# Substitutions in a minibinder against a bacterial YCII-related domain-containing protein

Target: MTRLILFLSMLFLAACNQPASVEETTTTETEASGPSGYDPELAKELGADPYGMKQYVMAFLKAGPTRSQDSLEAAQLQRAHLDNITRLAEEGKLVLAGPFMDDGEVRGIYVFDVQTIEEAEALTASDPSIQAGRLVMELHPWYGSAALMKLNALHAAVAKEKI

Starting binder, 80 residues: SDPDELLKYYFKRLAKAEGEEAKEVVKILKELLKKYGPKAPKILYLRWGGFESVSEIVKIFLDMTDEQFLEYVKENFKFN

A model of the two together, with the target as the first chain:
């Protein structure tokens, strides 16, 4: 008696959830997908901590002490700097870049996917503008969203024209 | 009108221009840089920026000779 009642109750639950034949597959998918939309494989891929965050190094870009270049040389150094930054972005080392649009002391920011200031210095040591003393970077350890690791790919998808 | 699109148009023309047309376009573009450069941050900052303000970038270009500026644009401004 009790066994038959329990089976009827389970069948009744299955009837209430009657897309359930499809939902055996859906139940498996539900267990795999997680209740909050959390994606553990993506979190691991991006190097996210339990809060979805990651340590980076942020650079504040400032004018350096050596400003003796003539206009042609200054423009060539600026172009060479942008080529170096494009290379670092393509290598996945530079995950965010942007100039400030005012005339303040800080001219722009970069965010590097490295753990230490020394590592960030090593990434930029070959930058011709830094070597010439025309650019200085003020480097800070920075705690930010691991989602920034996808920013360059998303940018490519929304940019109709290359910079 | 949009100063960024105006400057972009003339940078693109100069990058492709030859001979007497290039000489004429250099003069036009330098006058537009004087007038609209500070109002056209996107073409100047996003492609050329980093450490120079828009005003500094404009001054750098205007201090070049016309031949230097033409050569720089041809080497460094690639438009699809």
């Amino acid at each position: 008696m009790t066994r038959l009642i329990l089976f009827l109750s389970m069948l009744f639950l299955a009837a209430c959830n009657q897309p359930a034949s499809v939902e055996e597959t859906t139940t498996t998918e539900t267990e795999a997908s997680g209740p909050s939309g959390y994606d553990p494989e993506l979190a691991k891929e991006l190097g996210a901590d339990p809060y979805g965050m990651k340590q980076y190094v942020m650079a504040f870009l400032k004018a350096g002490p050596t400003r003796s270049q003539d206009s042609l040389e200054a423009a060539q150094l600026q172009r060479a700097h942008l080529d170096n930054i494009t290379r670092l972005a393509e290598e996945g080392k530079l995950v965010l870049a942007g100039p400030f649009m005012d005339d303040g002391e800080v001219r722009g920011i970069y965010v590097f996917d490295v753990q230490t200031i020394e590592e960030a210095e090593a990434l930029t040591a070959s930058d011709p503008s830094i070597q010439a003393g025309r650019l200085v970077m003020e480097l800070h350890p920075w705690y930010g969203s691991a989602a920034l690791m996808k920013l360059n790919a998303l940018h490519a998808a929304v940019a109709k024209e290359k910079i | 009108s949009d100063p960024d699109e105006l400057l972009k148009y003339y940078f693109k023309r100069l990058a492709k221009a030859e001979g007497e047309e290039a000489k004429e376009v250099v003069k036009i573009l330098k006058e537009l840089l004087k007038k609209y450069g500070p109002k056209a941050p996107k073409i100047l900052y996003l492609r050329w920026g980093g450490f120079e303000s828009v005003s500094e970038i404009v001054k750098i270009f205007l201090d070049m000779t016309d031949e230097q500026f033409l050569e720089y644009v041809k080497e460094n401004f690639k438009f699809n």

The site on the target comprised a helical face from S71 to L82, nonpolar strand residues including L61, P99 and L135, the loop at M101–D103, the arginines R67, R107 and R134, and the tail from K160 to I163. The binder met it mainly through helices 3 to 5 and their connecting loops. All structures and changes in binding described here were computed, not measured.

Each variant was made from the baseline, the best design up to that point.

## Variant 1

In the Y45L, W48V, V54P variant, predicted recognition of the target improved over the starting baseline. In binder helix 3, L45 stayed against target P99 and M101, while V48 still touched target Q78; both positions gave up hydrogen bonds. P54, opening helix 4, reached target M101 and D102, and binder S55 gained hydrogen bonds to target D103. Closer seating on that loop may have outweighed the losses. All three substitutions were kept.

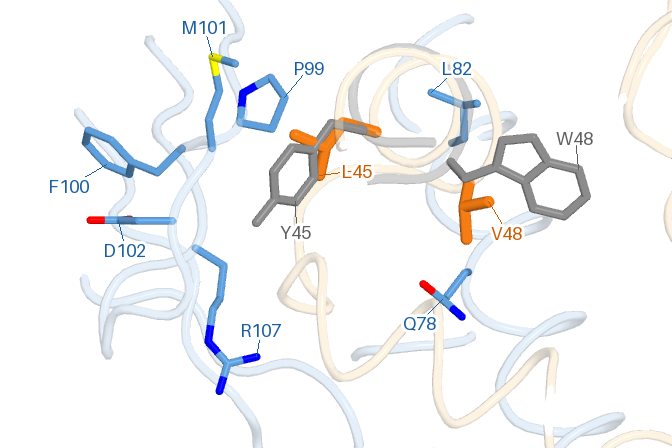
Y45L and W48V near target Q78, P99 and M101, with old side chains gray, new ones orange and target residues blue. Here and below, any dashes link polar atoms that lie close in one sampled model; some don't hold up in repeat predictions, and the text doesn't count them.

## Variant 2

S53K, P54V and I60E on the binder: predicted binding was down against the baseline. K53 brought a positive charge close to target R107, and V54 lost proline's contacts with target M101 and D102. E60 formed a salt bridge with target R134 but left A74. The pose shifted, drawing binder F51 away from target S129. Charge repulsion and looser packing plausibly outweighed the new bridge.

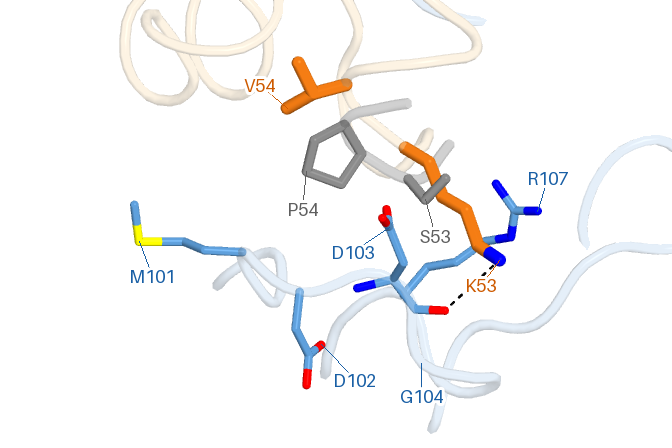
S53K and P54V beside target M101, D102, D103 and R107.

## Variant 3

Upon F51Q, E52L and I60E, the complex was predicted to form much less readily. F51, in the binder loop after helix 3, had nestled among target L61, H81, R134 and L135; glutamine lost those contacts, though it hydrogen-bonded to S129. L52 could not replace glutamate's salt bridges to target R67 and R134, and E60 only grazed target S71. Putting polar groups against nonpolar surface, and leucine against charges, probably mismatched both.

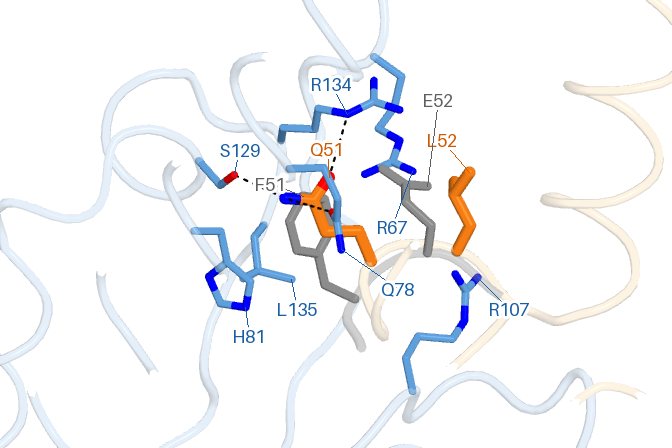
F51Q and E52L among target R67, H81, R134 and L135.

## Variant 4

Under L45I, F51M and E52P, predicted affinity fell sharply. I45 preserved the contacts with target P99 and M101. M51 reached target L61 and L135 but missed the rest of the ring's pocket, while P52 retained target Q78 without either salt bridge. The loop substitutions therefore seemed the likelier causes.

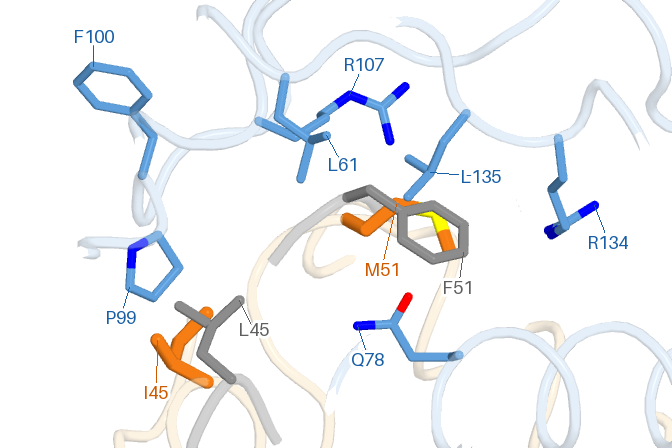
F51M and L45I near target L61, P99 and L135.

## Variant 5

For P41K, S55K, D63E and M64L, the predicted consequence was improved binding. K41, in binder helix 3, added a hydrogen bond to the backbone of target M101. The longer E63 hydrogen-bonded to target S71, which aspartate had scarcely reached, and L64 maintained contact with target S71 and L72. K55 lost serine's bonds to target D103, but binder E56 gained a salt bridge with target R134. No substitution could be credited alone, and all four entered the baseline.

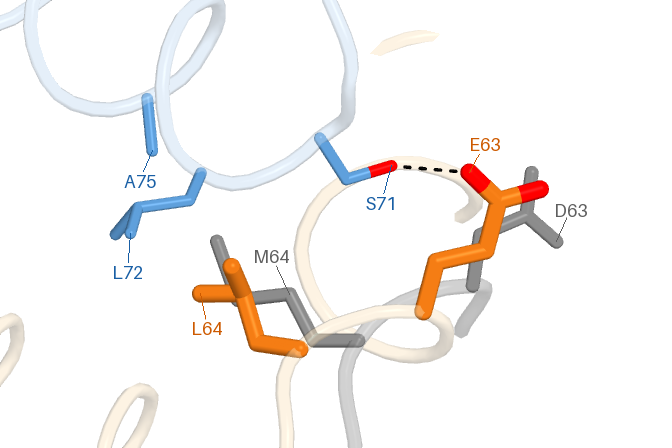
M64L and D63E beside target S71, L72 and A75.

## Variant 6

Against the target, the L46K, E52Q, I60V variant was predicted to perform far worse than the baseline. K46 still lay against target I163, and V60 still covered target S71, A74 and A75. Q52, however, traded the salt bridges to target R67 and R134 for a hydrogen bond to R134. Since glutamine resembles glutamate in size, this suggested a role for charge, although the other substitutions may have contributed.

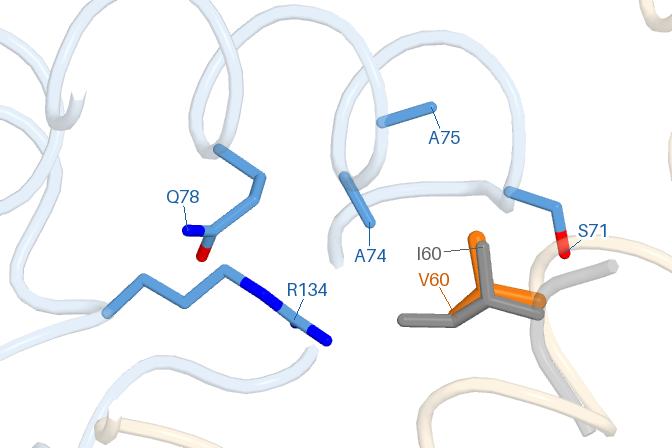
I60V facing target S71, A74 and A75.

## Variant 7

In the F51Y, E52Y, E63S variant, predicted recognition was much poorer than in the baseline. Y51 occupied the pocket and hydrogen-bonded to target Q78 and S129, while Y52 bonded to target A74 and R134. Yet the salt bridges at binder position 52 disappeared, as did the bond from position 63 to target S71. The new bonds perhaps could not repay these losses and the cost of burying hydroxyl groups.

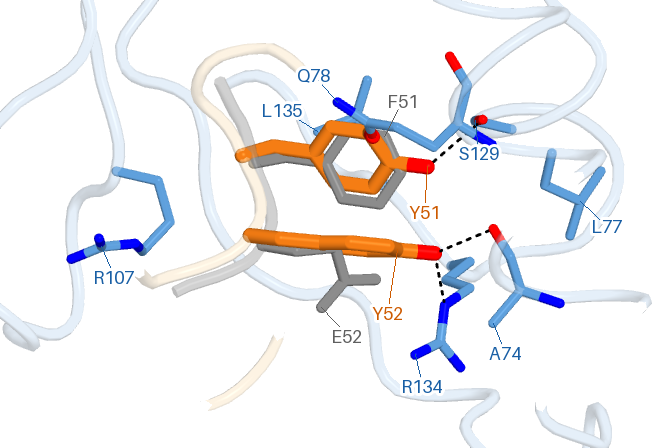
F51Y and E52Y among target A74, Q78, S129 and R134.

## Variant 8

K8E, L29I and E71K on the binder: predicted binding was up. E8, in helix 1, surrendered the salt bridge to target E161, but binder K12 took it over. Binder R47 gained a hydrogen bond to the backbone of target K162, and F51 regained its backbone bond to target R107. Binder positions 29 and 71 had no lasting target contact before or after, so any benefit was probably indirect. This became the baseline.

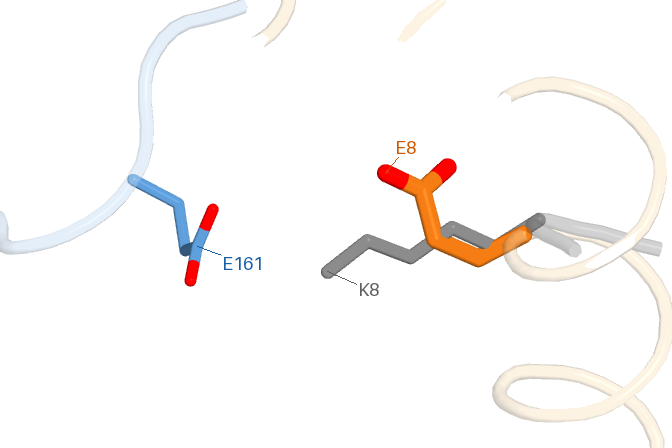
K8E near target E161.

## Variant 9

Upon L46V, Q68E and F77L, the modelled complex formed less readily. V46 and E68 retained their respective contacts with target I163 and L72, while L77 lost a marginal contact with I163. Binder K78 also lost its backbone bond and packing with I163, and binder E8 came close to the like-charged target E161. The target's tail may have been held less securely.

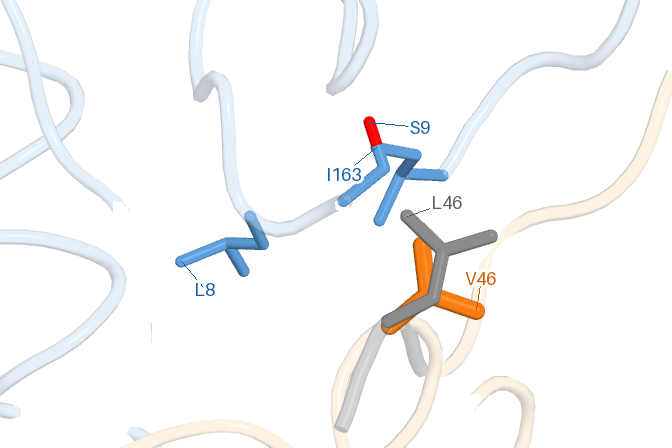
L46V near target L8, S9 and I163.

## Variant 10

Under F51L, K55R and N80H, predicted affinity dropped steeply. L51 retained target H81 and the backbone bond to R107 but lost the pocket's other walls. R55 engaged target D103 as lysine had. At the binder's C-terminus, H80 lost asparagine's hydrogen bonds to target K160, E161 and K162, and binder R47 and K78 lost tail contacts too. Either the underfilled pocket or the released tail could have been responsible.

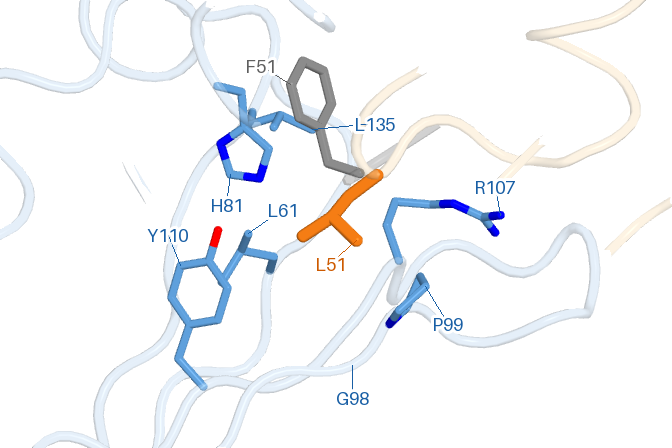
L51, from F51L, among target L61, H81, R107 and L135.

## Variant 11

For K12Q, P54Y, E56P and F79M, the predicted consequence was much weaker binding. Q12 lost the salt bridge to target E161, and Y54 lay against target D103 instead of M101. Binder positions 56 and 79 went from faint contact to none that persisted. Proline at 56 may have distorted helix 4; neighbouring F51 moved from target S129 toward G98, P99 and Y110.

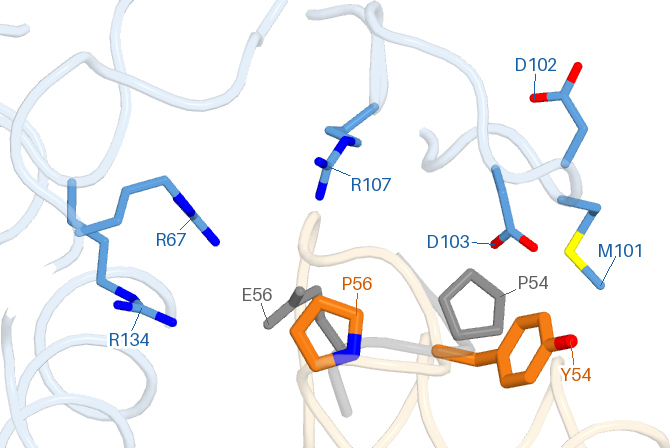
P54Y and E56P near target M101, D103 and R107.

## Variant 12

Against the target, the I60Y, N76I, N80H variant was expected to perform far below the baseline. Y60 gained a hydrogen bond to target R134 but left A75, possibly being too bulky for that shallow surface. I76 preserved the contacts with target R79. H80 again failed to hold the target's tail, strengthening the suspicion that asparagine mattered there.

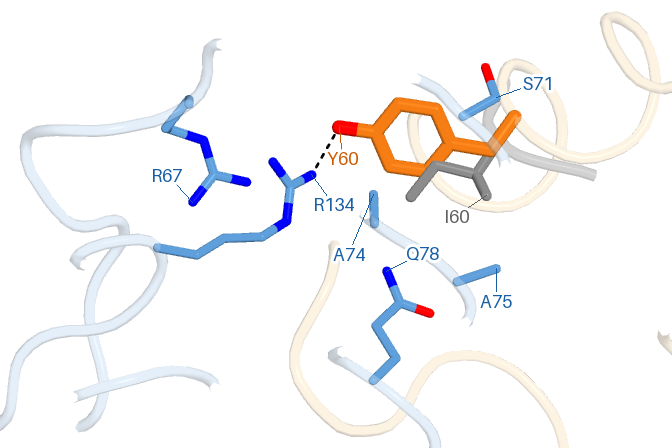
I60Y near target S71, A74, A75 and R134.

## Variant 13

In the K42L, V48A, F77Y variant, predicted recognition was far poorer. L42 lost lysine's contact with target M101, while positions 48 and 77 had been only marginally engaged. Elsewhere, binder L45 left target P99 and M101, and binder L46 left target I163. Helix 3 apparently loosened, though the direct contacts did not explain why.

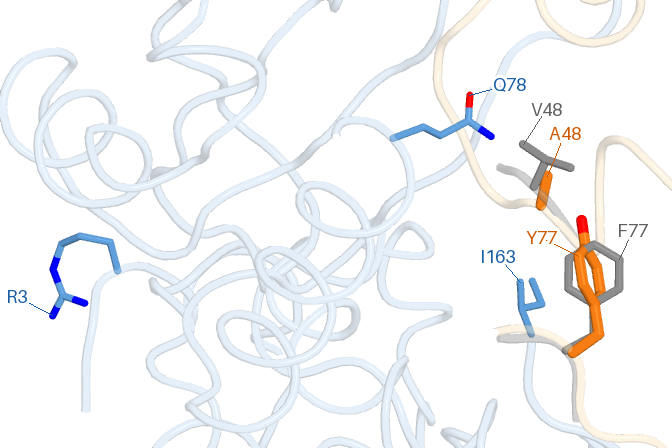
V48A and F77Y near target R3, Q78 and I163.

## Variant 14

L46A, E52D and Q68I on the binder: predicted binding was down. D52 kept salt bridges to target R67 and R134 but lost the one glutamate had by then formed with R107. A46 scarcely reached target I163, and I68 only brushed target L72. Retaining the negative charge may explain why the decline was smaller than with neutral replacements at position 52.

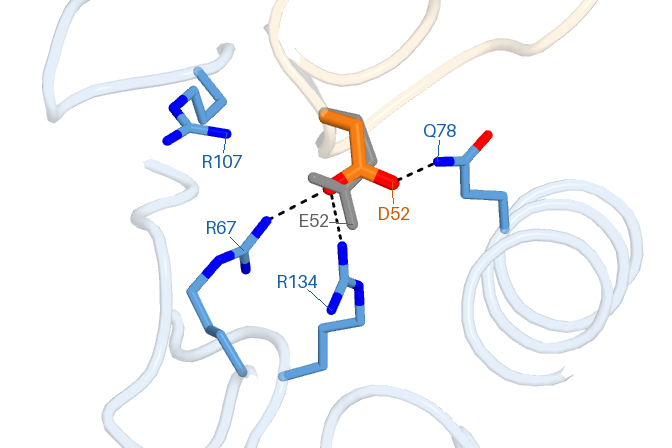
E52D among target R67, Q78, R107 and R134.

## Variant 15

Upon V48Y, G49F, F51D and P54I, the complex was predicted to form less readily. Y48 leaned on target Q78, and I54 exchanged contact with target M101 for a backbone bond to D103. D51 formed salt bridges with target R67 and R134, while F49 reached target L61, G98, P99 and Y110. That new ring may have partly offset the one removed, since other replacements of F51 had accompanied larger declines.

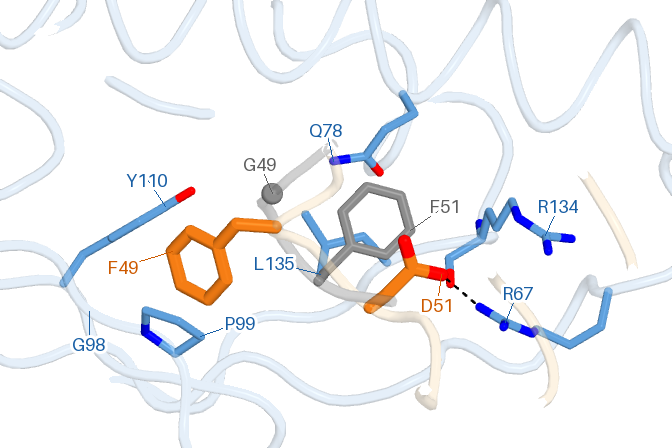
F51D and G49F among target R67, P99, Y110 and R134.

## Variant 16

Under K42I, G49E, E63H and K78F, predicted affinity fell greatly, and no reliable pose emerged. In the baseline, binder K42 had touched target M101, G49 had bonded to target Q78, E63 to target S71, and K78 to target I163. Glutamate at 49 may have placed a charge in nonpolar surroundings, but without a dependable structure this remained conjecture.

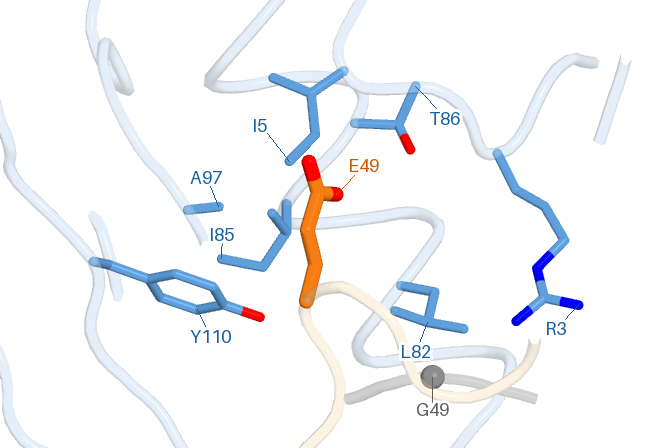
G49E near target L82, I85 and Y110, with the variant laid onto the earlier design's pose.

## The best design and what the target wants

Variant 8 was the best overall, combining the substitutions of variants 1, 5 and 8. It had a confidently modelled interface and far better predicted binding than the starting design.

Final binder: SDPDELLEYYFKRLAKAEGEEAKEVVKIIKELLKKYGPKAKKILLLRVGGFESPKEIVKIFLELTDEQFLKYVKENFKFN

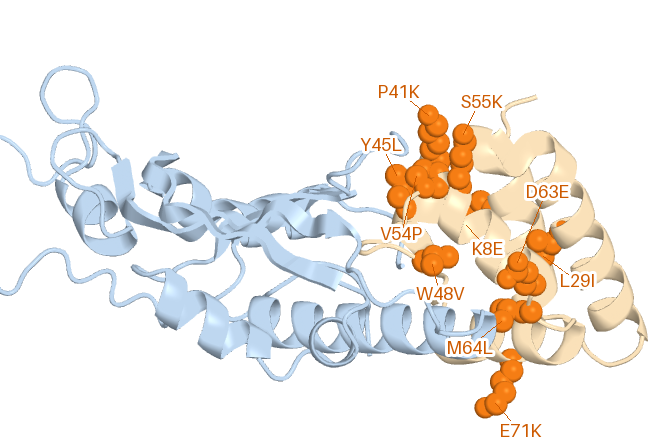
The final complex, with the target pale blue, the binder pale orange and side chains differing from the start as orange spheres.

Because substitutions always came in groups, preferences at single positions remained inferences. At the centre, the predictions favored phenylalanine at binder position 51, against target H81 and L135, and glutamate at 52, reaching target R67, R107 and R134. Around these, they favored binder L45 and P54 against target M101, I60 and L64 on the target's helical face, and E63 bonding to target S71. For the target's tail, they favored binder L46 and K78 at I163, K12 opposite E161, and a compact hydrogen-bonding asparagine at 80.

Changes to avoid, on these predictions, were neutralizing binder position 52, replacing the ring at 51 or adding a hydroxyl to it, placing a positive charge beside target R107, and loosening helix 3 or the hold on the tail. Extra hydrogen bonds did not reliably compensate for lost packing or charge pairing.